An antibody Fv against an HPr family phosphocarrier protein

A glutamate on a helix stood out at the edge of a site made mostly of strands and loops. It belonged to the target, an HPr family phosphocarrier protein from Pseudomonadota.

Target sequence: MDTLKYLRTTSIVNRRGLHARAAAKLASLASGFKVCITVSANGVSAPANSIMSLMLLAAGPGDVIQFEGKGAEAERVIPLLVALVESGFEEDHEGVNRHGCEYH

Starting Fv: VH: QVQLQQSGDDLVKPGASVKLSCKASGYTFTRFNIDWIKQRPGQGLEWIGRINPYSGRTYYNEIFKGKATLTVDISSSTAYIQLSSLSSEDSAVYFCAREAKPGGSLAYWGQGTSVTVSS VL: DIQMTQSPASLSASVGETVTITCRTSGDYYADIAWYQQKQGKSPQLLVYNAKNLADGVPSRFSGSGSVTQYTLKISSLQPEDFGNYYCQHILLNRLTFGGGTKVEIK

Predicted complex (target, then binder):
């Protein structure tokens, strides 16, 4: 059970893709857990905790990415990483009133 | 309302090529991938490939490389599949489909286009 | 490459019965599996995504489950509108693979 792989596929939804700020958010989230997660896109793989390696995936809008990890911690963590990606790395805010400032 | 409207059915000769269209509406065309699926009469579903309309990048099932070519025209929000060197094995219904959410399952399907290859 | 085996190829059942359709994969990991229903002459419709989540508008008599190599679609208390073809689909990166299909017929 602890050696069982977990794979989840999602795709990039934000306009700028997996650029420096997005990669930093992903790496920061991944670094908060004691587990090795691999991110794959465009024929390339990268550790989820490496900003530079993530940027080299060159994942743009609509590009499919995949998370892979092993064990129970990966099963717990991968959904969090997927949620961050599917939220657009919290970047493409439109018509959303947040703290009263962005919707004007 | 997400809609995928496919071109009309086609009758073609062996050895010819055909280009089928899938016009998307109700969403931002470049934000979601388009997949193409083949179904021969009385047979199951067979994935042909995927195109990212933003980048134009394509991904093919290996058995369709050289048979199918996927393209898009962003200005008309239309995806295309071109089938070359047609034979009786290519007689089928061809569907376009769009993912429900990024990287996910195919929730939105066109009505299908029937291609009949006759001698 | 991942191999998908869907079973049975066909089954016959009466209204009110419970049926189970299975997809086996050759992978050694928990997979992203979808299930589709296709009625004759129509486009497929998504029923289940990510192995166990019902798509919007899908009746609760449908349920998905599964583990590593075996994934199951269950239809509890079959209704007349449930007869048709069912397909599983494996999603791995930029490759989608359909199972061979299961025809569900009225007994």
């Amino acid at each position: 059970m602890d050696t069982l792989k977990y794979l989840r596929t999602t795709s990039i939804v934000n306009r700028r893709g997996l650029h420096a700020r997005a990669a930093a958010k992903l790496a920061s989230l991944a670094s908060g857990f004691k587990v090795c997660i691999t991110v794959s896109a465009n024929g390339v793989s990268a550790p989820a905790n490496s900003i530079m390696s993530l940027m080299l995936l060159a994942a743009g809008p609509g590009d499919v990415i995949q998370f892979e990890g092993k064990g129970a911690e990966a099963e717990r963590v991968i959904p969090l990483l997927v949620a961050l990606v599917e939220s657009g790395f919290e970047e493409d805010h439109e018509g959303v009133n947040r703290h009263g400032c962005e919707y004007h | 309302q997400v809609q995928l409207q496919q071109s009309g059915d086609d009758l073609v000769k062996p050895g010819a090529s055909v280009k089928l269209s899938c016009k998307a509406s109700g969403y931002t065309f470049t934000r979601f991938n388009i997949d193409w699926i083949k179904q021969r009469p009385g047979q199951g579903l067979e994935w042909i490939g995927r195109i990212n309309p933003y980048s134009g990048r394509t991904y093919y099932n290996e058995i369709f490389k050289g048979k199918a070519t996927l393209t898009v025209d962003i200005s008309s929000s239309t995806a295309y599949i071109q089938l070359s060197s047609l034979s009786s094995e290519d007689s089928a219904v061809y569907f376009c489909a769009r993912e429900a959410k990024p990287g996910g399952s195919l929730a939105y399907w066109g009505q299908g286009t029937s291609v009949t290859v006759s001698s | 490459d991942i191999q998908m085996t869907q079973s049975p190829a066909s089954l016959s059942a009466s209204v009110g019965e419970t049926v189970t359709i299975t997809c086996r994969t050759s992978g050694d990991y928990y997979a992203d599996i979808a299930w589709y229903q296709q009625k004759q002459g129509k486009s497929p419709q998504l029923l289940v995504y990510n192995a166990k989540n019902l798509a919007d508008g899908v009746p609760s008599r449908f349920s998905g489950s599964g583990s590593v190599t075996q994934y199951t679609l269950k239809i509890s208390s079959l209704q007349p509108e449930d007869f048709g073809n069912y397909y599983c689909q494996h999603i791995l990166l930029n490759r989608l693979t359909f199972g061979g299909g299961t025809k569900v017929e009225i007994k």

Every structure and binding effect described here was computed, not measured. Residues were numbered sequentially along each chain, not by an antibody scheme. Binder residues are marked heavy or light, and all others are the target's. Each variant was made from the best design so far, called the template.

In the starting model, heavy Lys101 formed a salt bridge with that glutamate, Glu86, while neighbouring heavy CDR3 residues hydrogen-bonded to Thr10 and Ser11. Heavy CDR2 covered Pro61 to Asp63 and reached Asn42. Light CDR1 ran along the target strand from Lys5 to Arg8, and light CDR3 rested on Val64 to Gln66.

The binder bearing heavy p.Ser55Ala and light p.Tyr30Arg was predicted to engage the target less tightly than the template did. Heavy Ser55 had only grazed Asp63, whereas light Tyr30 had lain against Tyr6 and bonded through its backbone to Lys5 and Arg8. No reliable pose emerged, and the two effects could not be separated.

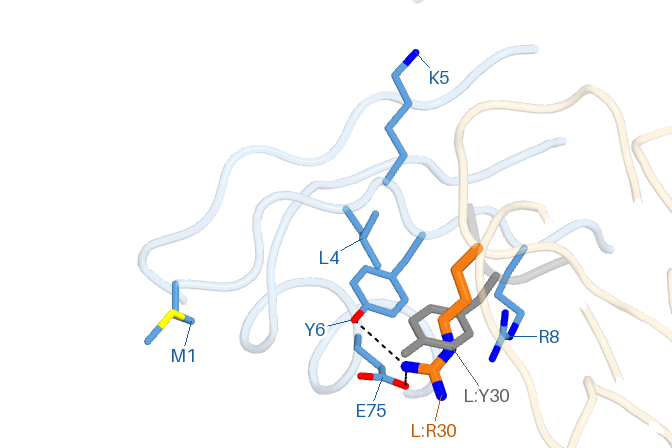
Light p.Tyr30Arg near target Lys5, Tyr6 and Arg8, with the old side chain gray, the new one orange and target residues blue. Each close-up shows one of several predicted models, with close polar atoms joined by dashes; the text goes by what most predictions agree on, which may be fewer bonds.

The sequence containing heavy p.Arg57Ser and light p.Tyr30Glu bound far more loosely in the model, with no dependable placement. Serine was probably too short to keep the hydrogen bond from heavy Arg57 to Asn42, and glutamate may have been a poor substitute for the ring beside Tyr6.

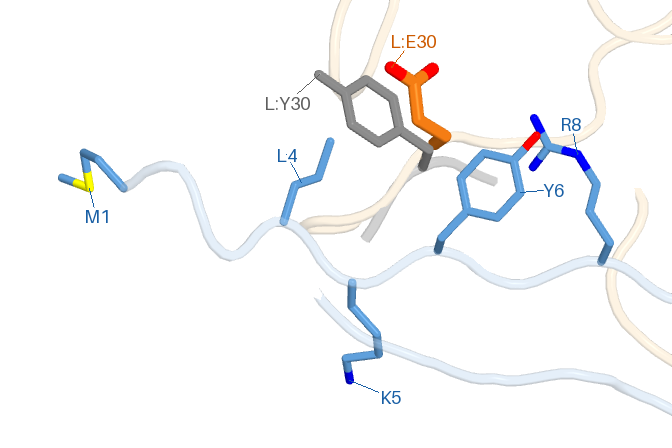
Light p.Tyr30Glu near target Lys5, Tyr6 and Arg8.

From what the model said, light p.Asp28Gly with light p.Leu93Phe likely had little net effect on binding. The glycine gave up the salt bridge to Lys5. The phenylalanine kept the leucine's contacts and added Ala41, while heavy Tyr59 gained a hydrogen bond to the Val64 backbone. Gains and losses may have cancelled, and the template stayed.

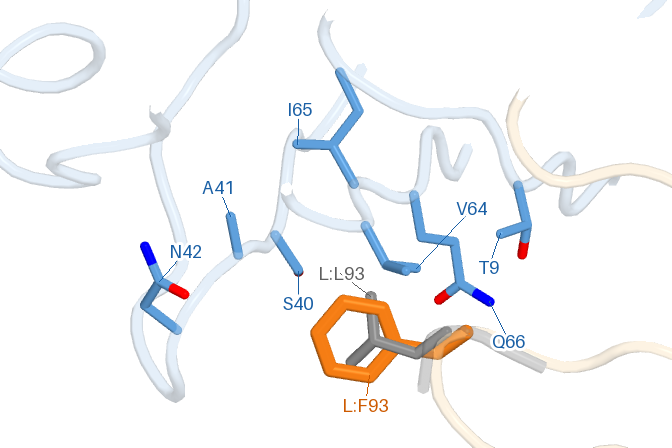
Light p.Leu93Phe among target Ser40, Ala41, Val64, Ile65 and Gln66.

Between the template and the variant with heavy p.Arg57Lys and light p.Tyr29Glu, the better predicted binder was the template, by far. Light Tyr29 had covered Lys5 and Leu7, whose hydrocarbon surfaces seemed ill suited to a carboxylate. The new lysine kept the arginine's charge but perhaps not its bond to Asn42. The pose was too uncertain to check either idea.

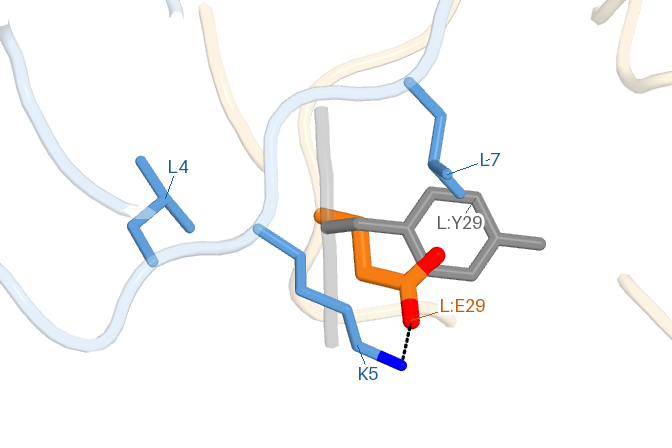
Light p.Tyr29Glu beside target Leu4, Lys5 and Leu7.

The binder bearing heavy p.Tyr54Ile and heavy p.Tyr59Leu was computed to engage the target less tightly than the template did. It lost two aromatic rings, the first resting on Pro61 and the second just within reach of Asn42 and Asp63. The replacements could not be placed with confidence.

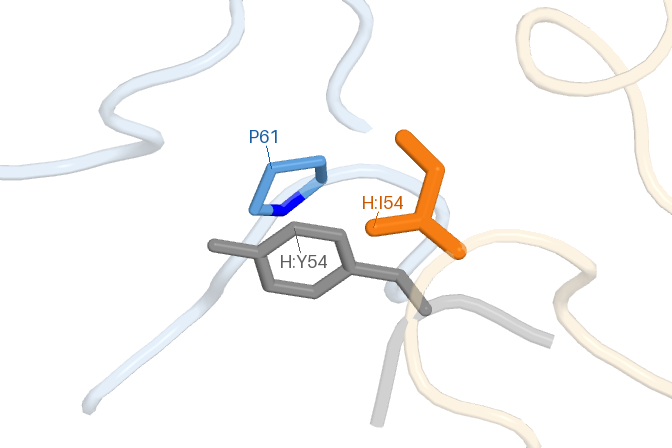
Heavy p.Tyr54Ile beside target Pro61.

The sequence containing light p.Tyr29Ile alone was predicted to bind far more loosely. No trustworthy pose remained once the ring on Lys5 and Leu7 was gone. Hydrophobicity was apparently not enough, perhaps because a short, branched side chain could not span both residues.

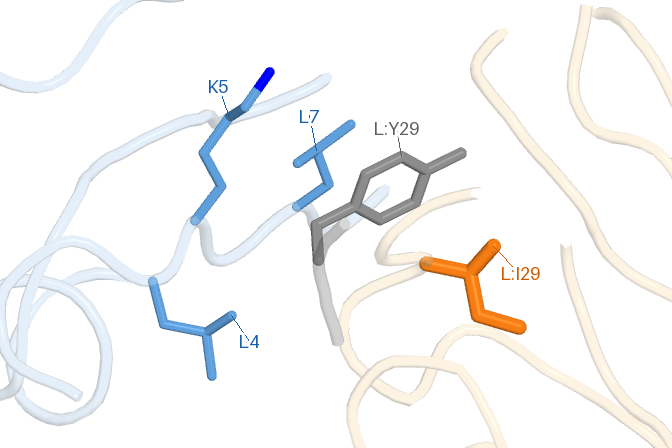
Light p.Tyr29Ile laid onto the earlier design's pose, with target Leu4, Lys5 and Leu7.

According to the model, heavy p.Arg50Tyr with light p.Asn94Val likely diminished binding greatly. Both original residues had faced Val64, light Asn94 closely and heavy Arg50 marginally. Reshaping both sides of that contact may have spoiled the fit, though no credible complex was available to show it.

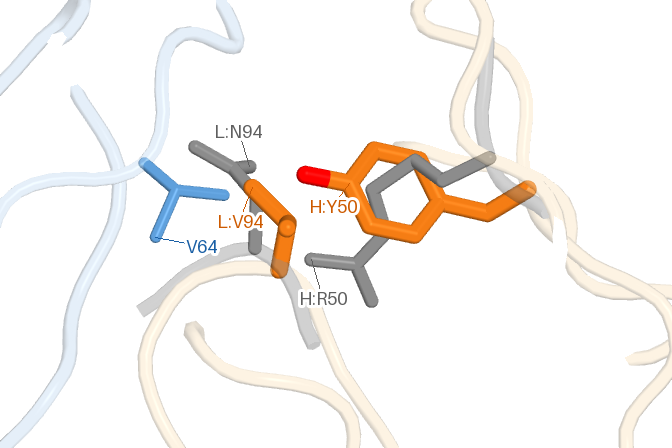
Light p.Asn94Val and heavy p.Arg50Tyr around target Val64.

Of the template and the variant with heavy p.Arg50Tyr and heavy p.Tyr54Ile, neither was the better predicted binder, so the template stayed. The new tyrosine settled against Val64, and the isoleucine held on to Pro61. A backbone hydrogen bond to Thr9 passed from light Leu93 to heavy Gly103, and heavy Pro102 gained one with Ser11. Tolerance of this pair suggested that their earlier partners, light p.Asn94Val and heavy p.Tyr59Leu, had been the costlier mutations.

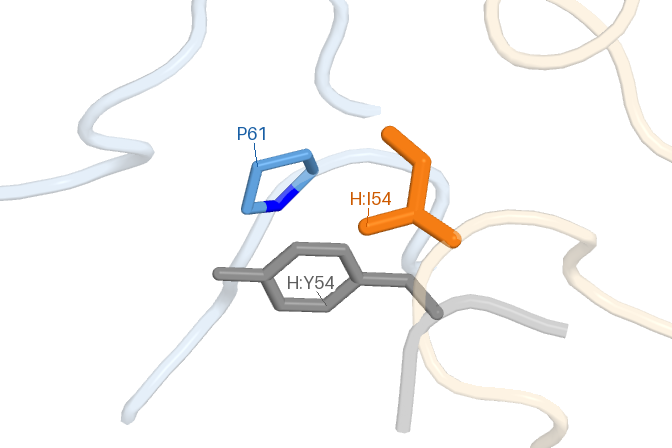
Heavy p.Tyr54Ile next to target Pro61.

The binder bearing heavy p.Gly103Leu and light p.Tyr30Lys was expected to engage the target less tightly than the template did. Heavy Gly103 had bonded to Ser11 through its backbone, a close approach that leucine might obstruct. Light position 30 again received a long, charged side chain, and again the pose was unresolved.

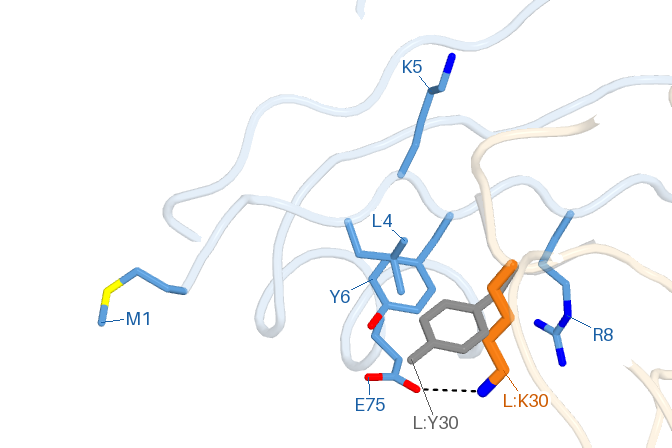
Light p.Tyr30Lys near target Lys5, Tyr6 and Arg8.

The sequence containing heavy p.Lys101Arg and light p.Tyr30Ser bound more tightly in the model and became the template. Heavy Arg101 preserved the salt bridge to Glu86. Light Ser30 kept the tyrosine's contacts and added a backbone-to-backbone hydrogen bond with Leu7. A small side chain may have let the loop pair more closely with the target strand, although neither mutation was tested alone.

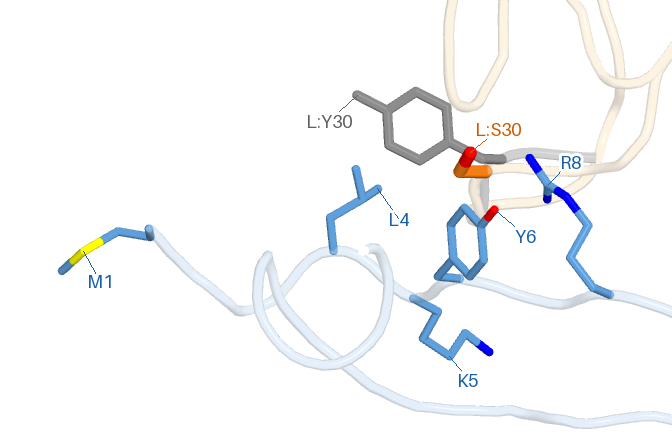
Light p.Tyr30Ser near target Lys5, Tyr6 and Arg8.

From what the model said, heavy p.Arg50Asn with light p.Leu92Met likely left binding about the same, and neither was kept. The asparagine dropped a marginal contact with Val64, and the methionine only skimmed Leu7, where the leucine had sat firmly. Light Leu93 traded its backbone bond to Thr9 for one to Gln66, and heavy Gly103 picked up Thr9, perhaps compensating.

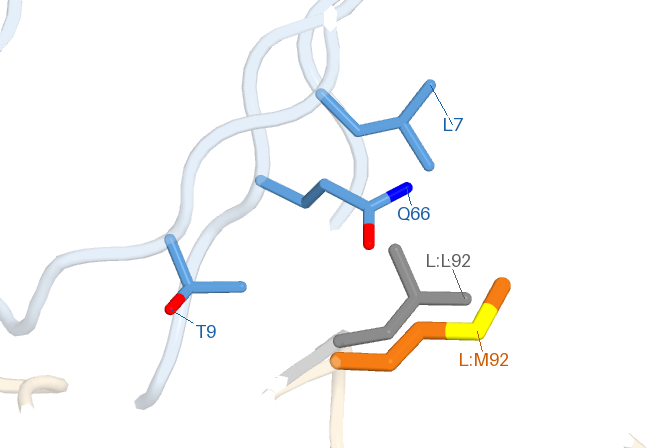
Light p.Leu92Met among target Leu7, Thr9 and Gln66.

Between the template and the variant with heavy p.Asn33Leu and heavy p.Pro102Gln, predicted binding favored neither, and the template stood. The pose shifted, losing hydrogen bonds to Gly62 and Thr10 and the salt bridge to Glu86. A new salt bridge from heavy Arg31 to target Asp92 and a hydrogen bond from heavy Glu99 to Ser11 may have made up the difference.

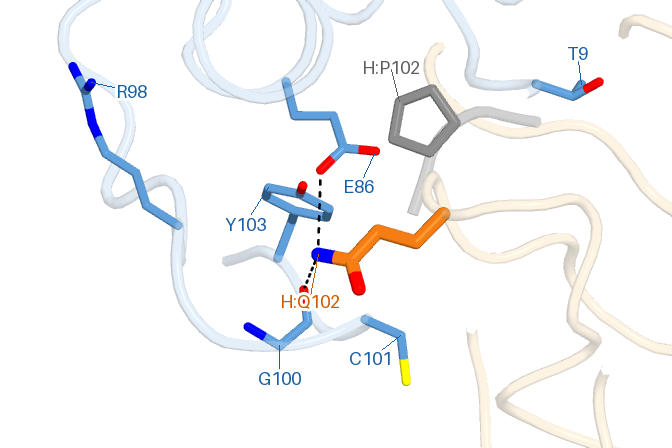
Heavy p.Pro102Gln near target Thr9 and Glu86, with the old binder laid onto the new pose.

The binder bearing heavy p.Phe32Trp was predicted to engage the target far more tightly than the template did, and replaced it. Neither ring touched the target steadily, so direct contact did not explain the gain. Elsewhere, heavy Tyr59 now pressed against Val64 and hydrogen-bonded to its backbone. The larger ring may have acted indirectly, by adjusting the heavy loops.

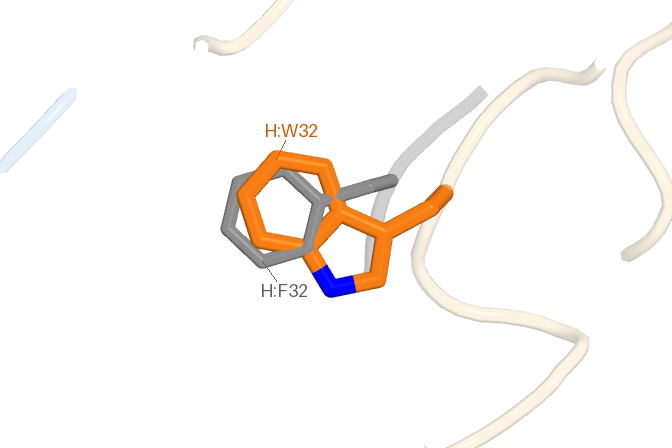
Heavy p.Phe32Trp, with no target residue near enough to draw.

The sequence containing heavy p.Arg50Leu and heavy p.Arg101Glu was computed to bind far more loosely. The salt bridge to Glu86 disappeared, as did the hold of heavy Tyr59 on Val64. Repulsion between the new glutamate and Glu86 was a plausible cause, though the leucine may have contributed.

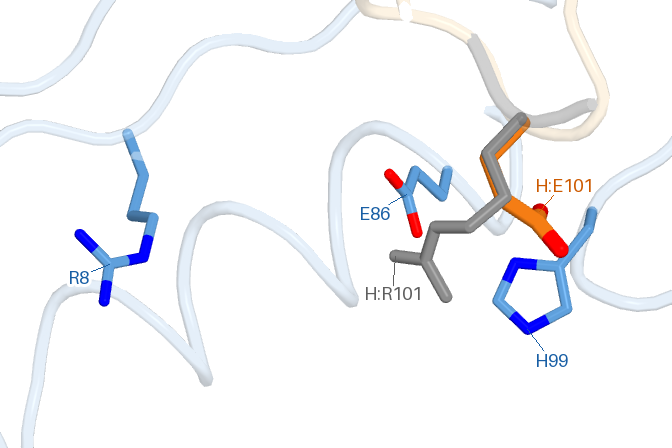
Heavy p.Arg101Glu with target Arg8, Glu86 and His99.

By the model's account, heavy p.Asn33Ser with heavy p.Asn52His likely enhanced binding, and both entered the template. The asparagines' hydrogen bonds to Pro61, Gly62 and Asp63 were lost, leaving the histidine lying on Gly62. In exchange, heavy Ser55 met Pro61 and bonded to its backbone, and heavy Tyr54 reached Arg15. The benefit seemed to come from a reseating of heavy CDR2.

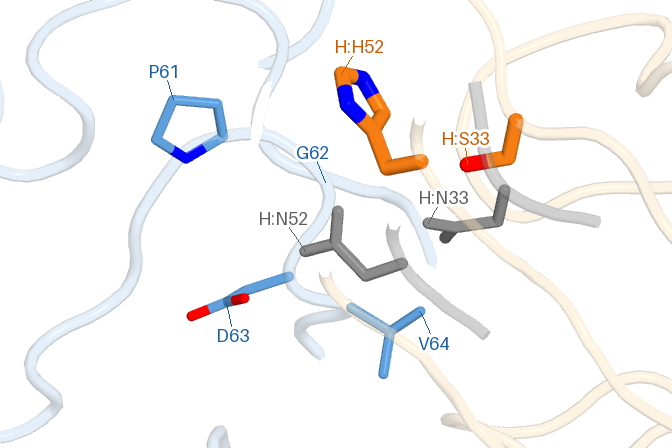
Heavy p.Asn52His and heavy p.Asn33Ser by target Pro61 to Val64.

Of the template and the variant with heavy p.Arg57Tyr and light p.Tyr29Phe, the template was much the better predicted binder. Heavy Arg57 had by now held both Asn42 and, through a salt bridge, Asp63, but its neutral replacement merely brushed Asn42. The newly gained contacts of heavy Tyr54 and Ser55 also vanished. Light Phe29 still covered Lys5 and Leu7, which cast suspicion on the heavy mutation without clearing the loss of the hydroxyl.

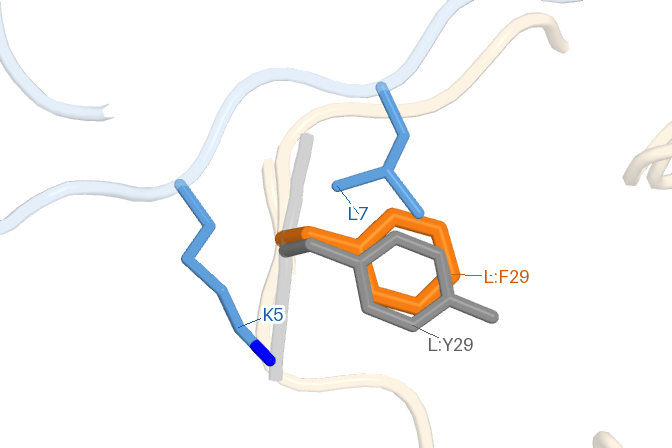
Light p.Tyr29Phe beside target Lys5 and Leu7.

The binder bearing heavy p.His52Asn and light p.Tyr29Ile was modelled as engaging the target far less tightly than the template did. It lacked both the histidine on Gly62 and the ring on Lys5 and Leu7, and found no convincing pose. Given its earlier effect alone, the isoleucine could have accounted for much of this.

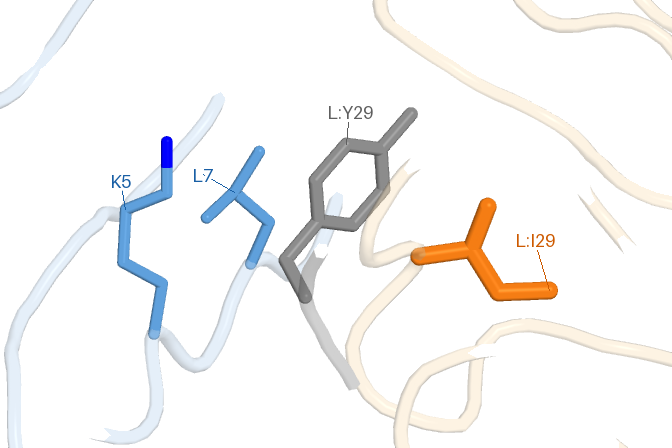
Light p.Tyr29Ile laid onto the earlier design's pose, with target Lys5 and Leu7.

The sequence containing light p.Tyr29Ile and light p.Ala31Gly was predicted to bind far more loosely. Neither new residue kept a steady contact, whereas the tyrosine had covered Lys5 and Leu7 and the alanine had grazed Leu7 and Arg8. Light Asp28 lost its salt bridge, and light Ser30 lost its backbone pairing with Lys5 and Leu7, despite a different bond to Leu7. This suggested that the tyrosine had anchored the loop.

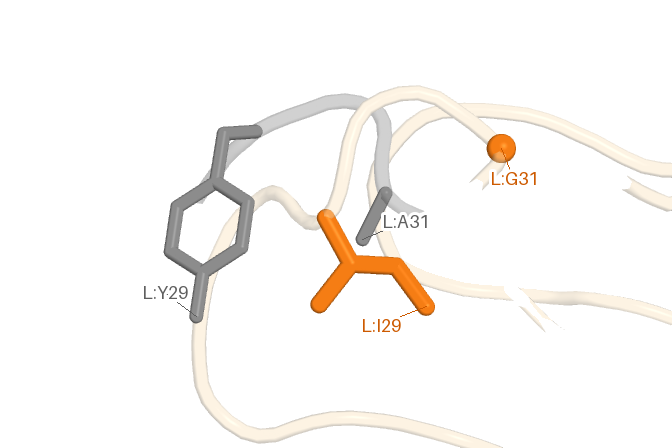
Light p.Tyr29Ile and light p.Ala31Gly, with the old binder laid onto the new pose and no target residue near enough to draw.

The best design overall carried heavy p.Phe32Trp, p.Asn33Ser, p.Asn52His and p.Lys101Arg, together with light p.Tyr30Ser. It was predicted to bind far better than the start, with a confidently modelled interface.

Final Fv: VH: QVQLQQSGDDLVKPGASVKLSCKASGYTFTRWSIDWIKQRPGQGLEWIGRIHPYSGRTYYNEIFKGKATLTVDISSSTAYIQLSSLSSEDSAVYFCAREARPGGSLAYWGQGTSVTVSS VL: DIQMTQSPASLSASVGETVTITCRTSGDYSADIAWYQQKQGKSPQLLVYNAKNLADGVPSRFSGSGSVTQYTLKISSLQPEDFGNYYCQHILLNRLTFGGGTKVEIK

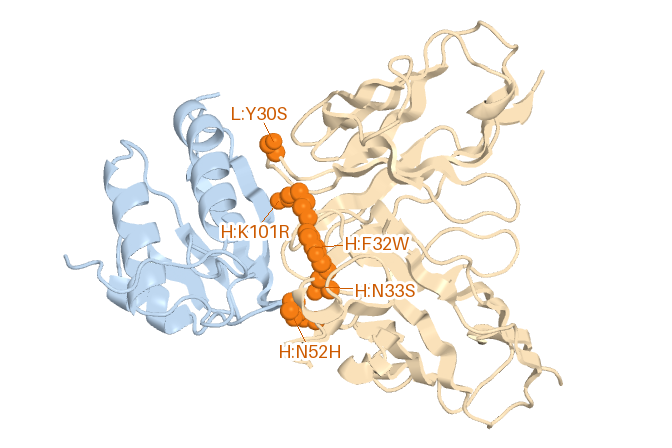
The final complex, with the target pale blue, the binder pale orange and side chains that differ from the start as orange spheres.

Along the target strand, the predictions favored tyrosine at light 29 over Lys5 and Leu7, next to a small serine at light 30 whose backbone paired with the target's. Light 93 accepted leucine or phenylalanine over Val64 to Gln66. Opposite Glu86, they favored a positive side chain at heavy 101, with heavy Pro102 and Gly103 offering backbone bonds to Thr10 and Ser11. Around Pro61 to Val64, they favored histidine at heavy 52 together with serine at heavy 33, a hydroxyl at heavy 55, arginine at heavy 57 and tyrosines at heavy 54 and 59, with tryptophan at heavy 32 away from direct contact. They argued most clearly against isoleucine at light 29. On the weaker evidence of paired mutations, they also disfavored glutamate there, long charged residues at light 30, valine at light 94, an acid at heavy 101, bulk at heavy 103, and replacing heavy Arg57 or heavy Tyr59.